The target is a nuclear transport factor 2 family protein from Negativicutes.

Target sequence: MLSLEERIQKLEDIRACEQLQYQYEYFLDHGYQGEGIASLFTEDGLWEIKGCGGTAQGHEAIKAHAVRLGKAIPWGQHNMMAPMVEISEDGQTATGSFCLVCLLTMTDDQGEDDAYVLVGKYKNKYTKVDGKWYFQELTGMIEKTAPWEKGWVKETLTRESW

Starting nanobody, numbered sequentially rather than by an antibody scheme: EVQLVESGGGVVQPGGSLRLSCAASGFTFSDYDMSWVRQAPGKGPEWVSSINYDGSYTLYADSVKGRFTISRDNSKNTLYLQMNSLRPEDTALYYCAKETFPFIRKEDYSSQGTLVTVSS

All structures and outcomes here are computed, and none has been confirmed by experiment.

## Mutant 1: K98I

Is K98I worth making in the binder? Probably not; binding is predicted to fall. K98, at the base of the CDR3 loop, forms a salt bridge with target D109. Isoleucine has no charge to offer that aspartate, and the mutant cannot be placed confidently on the target.

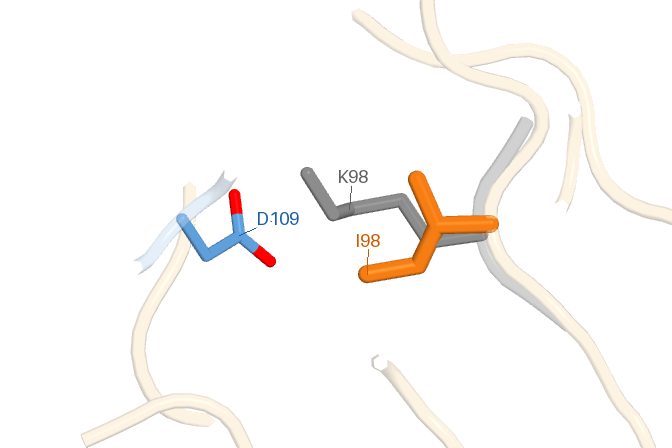
K98I overlaid on the earlier pose near target D109, with the old side chain gray, the new one orange and the target blue. Here and below, any dashes link polar atoms that lie close in one sampled model; the text follows the consensus of the predictions, so the two can differ.

## Mutant 2: Y53E and I104E

Do Y53E and I104E help, hurt or do nothing? They hurt predicted binding. Binder Y53, in CDR2, lies against target R68 and hydrogen-bonds to it, while binder I104, in CDR3, grazes target L157 and R159. No reliable pose emerges, and neither glutamate can be blamed alone.

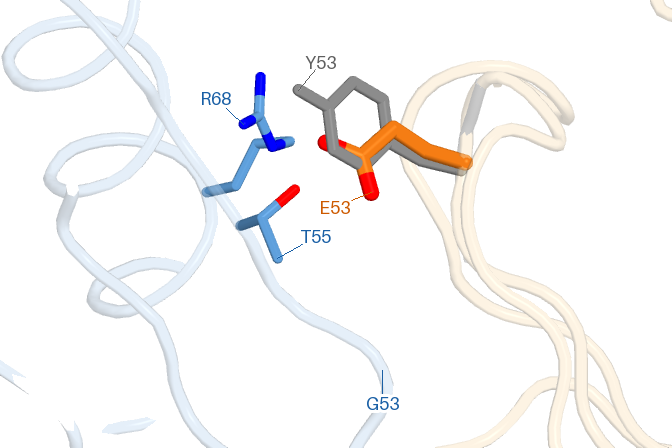
Y53E overlaid on the earlier pose, beside target G53, T55 and R68.

## Mutant 3: F103S

Would F103S bind better or worse than the running best? Worse, by prediction. The binder's ring rests against target M106, Y116, T145 and L157. Serine is probably too small and polar for this largely hydrophobic patch, and the binding pose becomes uncertain.

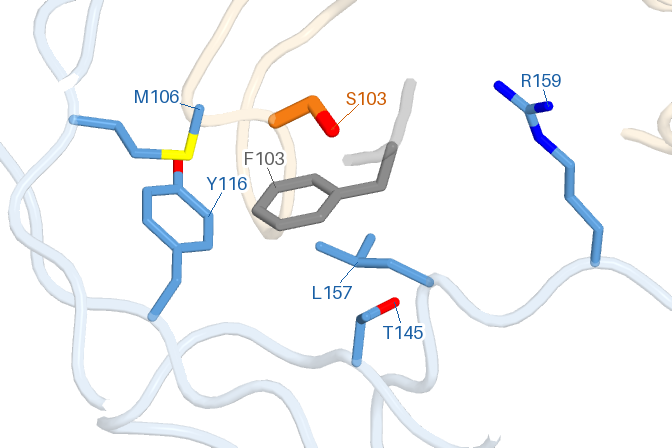
F103S overlaid on the earlier pose, among target M106, Y116, T145 and L157.

## Mutant 4: Y53S

Does Y53S alone pay off? Probably not; weaker binding is expected, with no dependable pose. Serine keeps a hydroxyl but lacks tyrosine's ring and reach, suggesting that these matter for holding target R68.

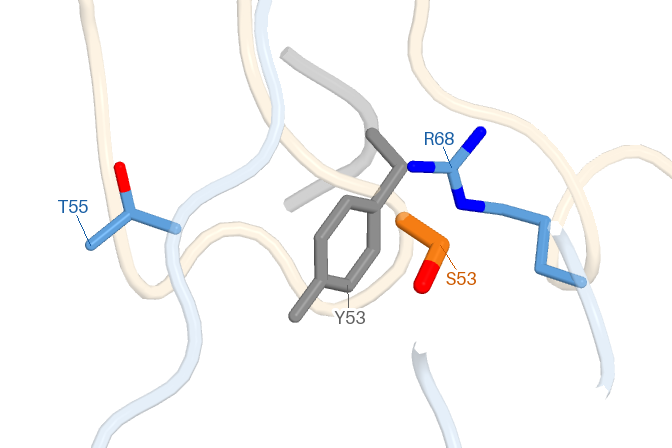
Y53S beside target T55 and R68.

## Mutant 5: Y53R and I104V

Are Y53R and I104V helpful, harmful or neutral? Harmful to modelled binding. Arginine would bring a positive charge up to target R68, while valine trims a marginal contact. Repulsion is plausible, but two substitutions and an uncertain pose leave the cause open.

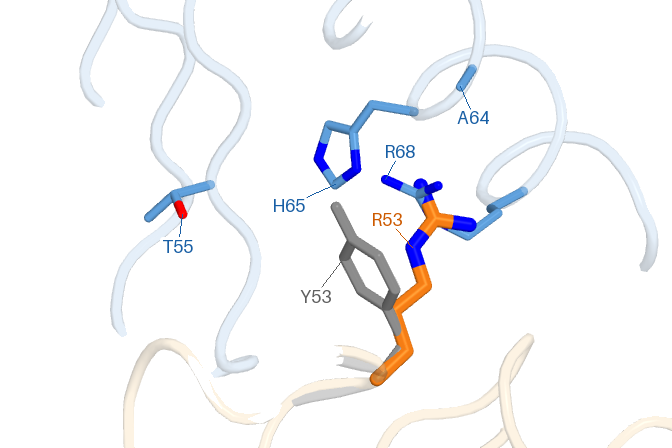
Y53R overlaid on the earlier pose, near target A64, H65 and R68.

## Mutant 6: S50Y and I104Y

Would S50Y with I104Y bind more or less tightly than the running best? Less tightly, the prediction says. Both original side chains only brush target R159. Two bulky tyrosines may crowd that area, though there is no trustworthy pose to show it.

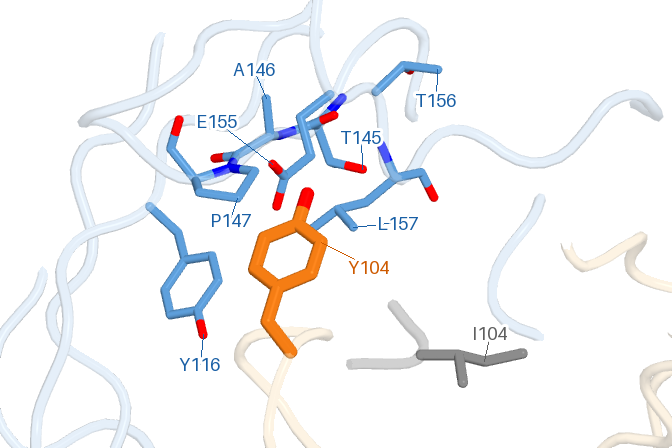
I104Y overlaid on the earlier pose, near target Y116, P147 and L157.

## Mutant 7: D31Y and R105F

Are D31Y and R105F worth having? Probably not; predicted binding drops. Binder D31, in CDR1, forms a salt bridge with target K71. Binder R105 hydrogen-bonds to the target's T107 backbone and leans on its D108 and Y116. The aromatic replacements cannot reproduce both polar links, which may explain why the pose becomes doubtful.

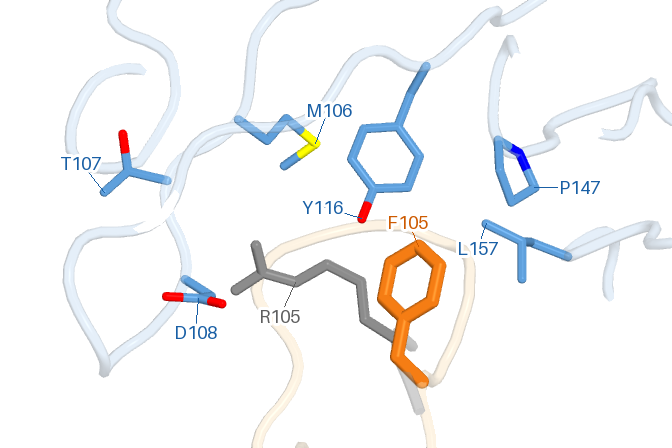
R105F overlaid on the earlier pose, near target T107, D108 and Y116.

## Mutant 8: P102L and D108Y

Do the binder substitutions P102L and D108Y help or hurt? They are predicted to hurt. P102 nestles against target L104, M106 and L118, whereas binder D108 has no consistent partner. Either change might reshape CDR3, but without a convincing pose the cause is unclear.

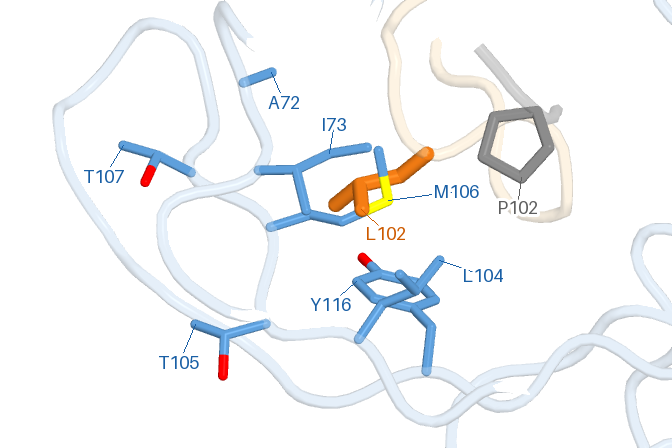
P102L overlaid on the earlier pose, near target I73, L104 and M106.

## Mutant 9: D31E

Would D31E bind better or worse than the running best? Neither; it is predicted to be about the same. Glutamate keeps the salt bridge to target K71, so either acid seems to suit this position. The substitution is not kept.

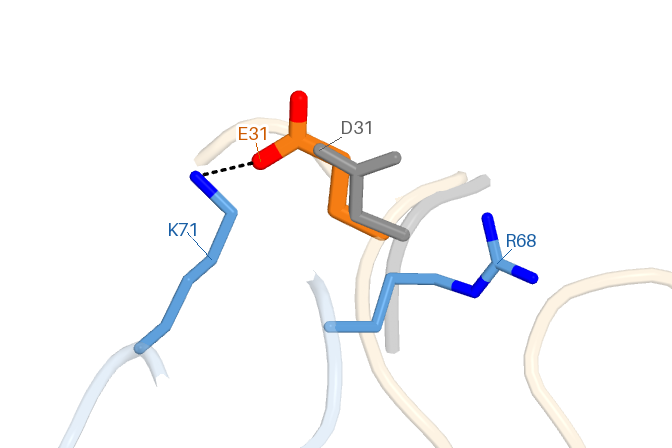
D31E beside target R68 and K71.

## Mutant 10: Y57T and I104E

Is Y57T with I104E a good trade? Probably not; binding is expected to weaken. Threonine removes the binder ring that covers target G53, and glutamate puts a charge near target L157 and R159. The pose is unresolved, and the two effects cannot be separated.

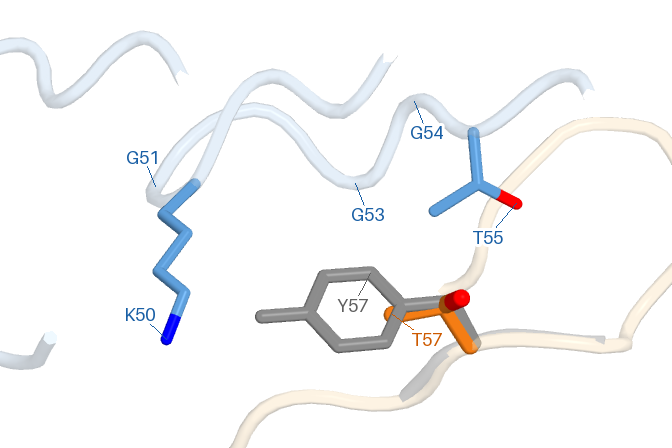
Y57T overlaid on the earlier pose, near target G51, G53 and G54.

## Mutant 11: T100F and P102I

Do T100F and P102I help, hurt or do nothing? They help predicted binding, and this mutant replaces the starting design as the running best.

Binder T100 touches only target M106, while F100 also reaches A72, T107, D108 and Y116. At binder position 102, isoleucine keeps target L118 and exchanges L104 and M106 for C52, I142 and T145. Together, the larger nonpolar side chains appear to fill this hydrophobic surface more fully.

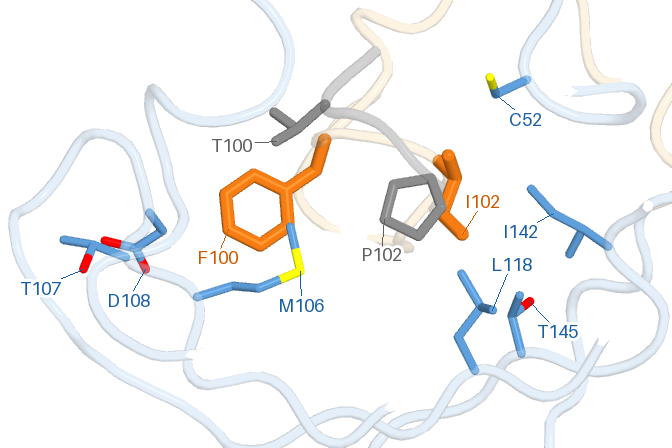
T100F and P102I among target C52, M106, L118 and I142.

## Mutant 12: N52D

Would N52D beat the running best or trail it? Neither; computed binding is about level, so N52 stays. Aspartate loses asparagine's hydrogen bond to the target's G53 backbone, and binder K98 loses its salt bridge. New contacts from binder W47 to target L157 and binder Y57 to target E48 may compensate.

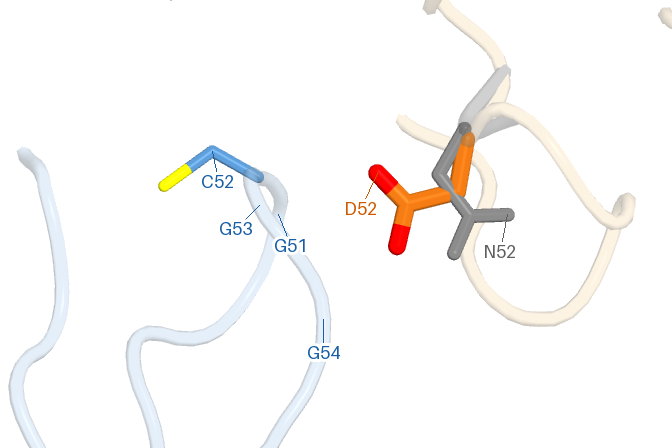
N52D near target G53 and G54, with the old binder overlaid on the new pose.

## Mutant 13: F100T

Is the reversal F100T worthwhile? Probably not; a loss of binding is predicted. Without the ring spanning target A72, M106 and Y116, the binder has no well-defined pose. This isolates F100 as a contributor, at least when I102 is present.

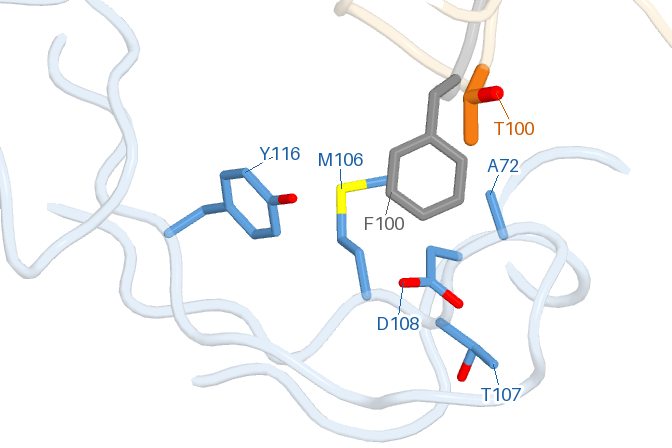
F100T among target A72, M106, T107, D108 and Y116.

## Mutant 14: K106T

Is K106T helpful, harmful or neutral? Neutral, by prediction. Neither lysine nor threonine at this CDR3 position holds a lasting target contact. New polar links appear, from binder Y32 to target D109 and binder D33 to target R68, but bring no net benefit, and the running best stands.

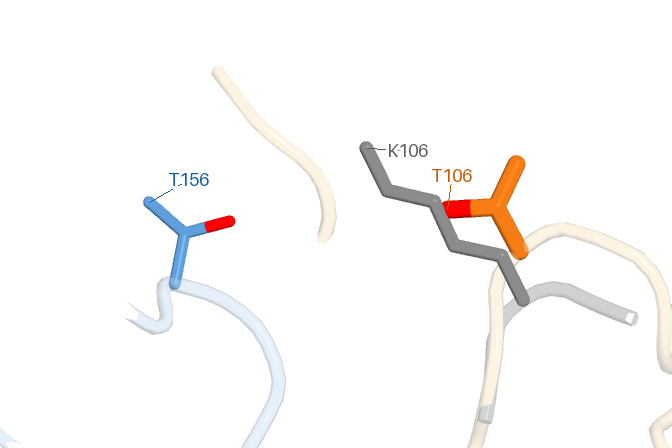
K106T near target T156.

## Mutant 15: F103Y

Would F103Y bind better or worse than the running best? Better, according to the prediction, and it is carried forward.

The pose shifts. The ring keeps target Y116 and T145, leaves M106 and A146, and meets P147, E155, L157 and T158. Tyrosine's hydroxyl may suit these more polar surroundings, although no hydrogen bond from it is seen. Contacts move elsewhere too, so the gain may not be purely local.

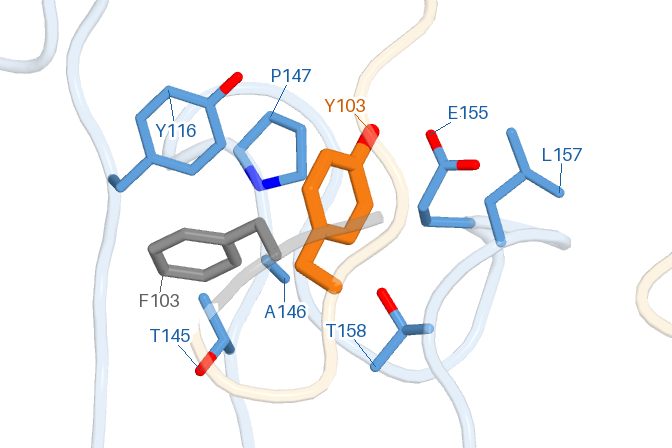
F103Y among target Y116, T145, P147, E155 and L157.

## Mutant 16: K106L

Is K106L worth making? Probably, yes. A large gain in binding is predicted, making this the running best.

Where lysine has no stable partner, leucine settles against target L157. Since threonine made no difference earlier, the benefit likely comes from hydrophobic reach more than from removing a charge. Binder D33 also gains a hydrogen bond to the target's G53 backbone, and binder R105 a salt bridge to target D109.

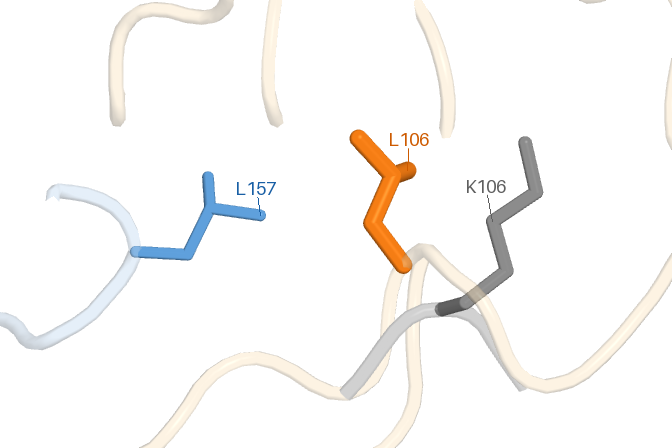
K106L beside target L157.

## Mutant 17: I102P

Does the reversal I102P help or hurt? It hurts predicted binding badly. In the running best, I102 now touches target G51, I142, K144, T158 and R159, and forms a backbone-to-backbone hydrogen bond with R159. Proline instead meets target L118, I142 and T145 in a shifted pose. Its rigid ring and missing amide hydrogen probably prevent that backbone pairing.

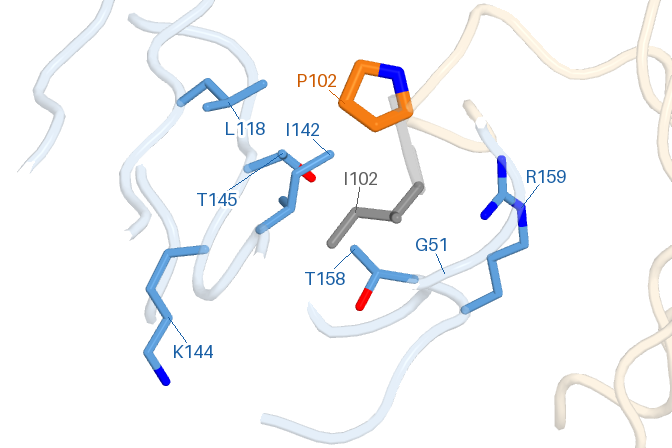
I102P among target L118, I142, T145 and R159.

## Mutant 18: Y53E and I102W

Would Y53E with I102W bind better or worse than the running best? Far worse, as modelled. Binder E53 forms a salt bridge with target R68, and W102 contacts target I49, C52, I142 and R159. But the backbone bond to R159 disappears, as does the bridge from binder D31 to target K71. Tryptophan's bulk may drive the accompanying shift in pose, though either substitution could contribute.

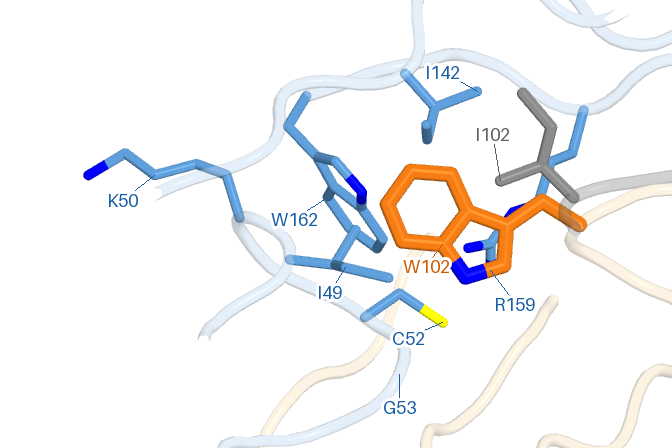
I102W among target I49, C52, I142 and R159.

## What the predictions favor

The best design overall is mutant 16, carrying T100F, P102I, F103Y and K106L. It has a confidently modelled interface and is predicted to bind far better than the start.

Final sequence: EVQLVESGGGVVQPGGSLRLSCAASGFTFSDYDMSWVRQAPGKGPEWVSSINYDGSYTLYADSVKGRFTISRDNSKNTLYLQMNSLRPEDTALYYCAKEFFIYIRLEDYSSQGTLVTVSS

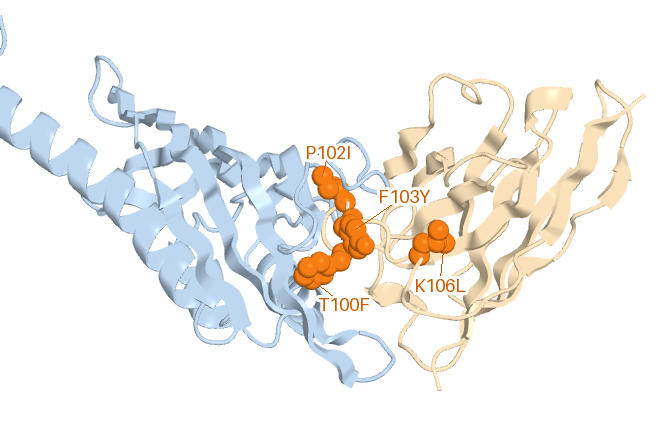
The final complex, with the target pale blue, the binder pale orange and the substituted side chains as orange spheres.

The predictions favor a largely hydrophobic CDR3 at the heart of the interface. That means phenylalanine at 100 against target M106 and Y116, isoleucine at 102 with its backbone free to pair with target R159, tyrosine at 103, and leucine at 106 against target L157. Binder F101 is also well embedded, though never varied.

Around that core, they favor keeping binder K98 opposite target D109, tyrosine at 53 against target R68, and either acid at 31 facing target K71.

They argue against small polar residues at binder positions 53, 100 and 103, and against restoring proline at 102. Tryptophan at 102, a charge at 53 and replacements for I104 or R105 also look risky, though each appears only alongside another substitution.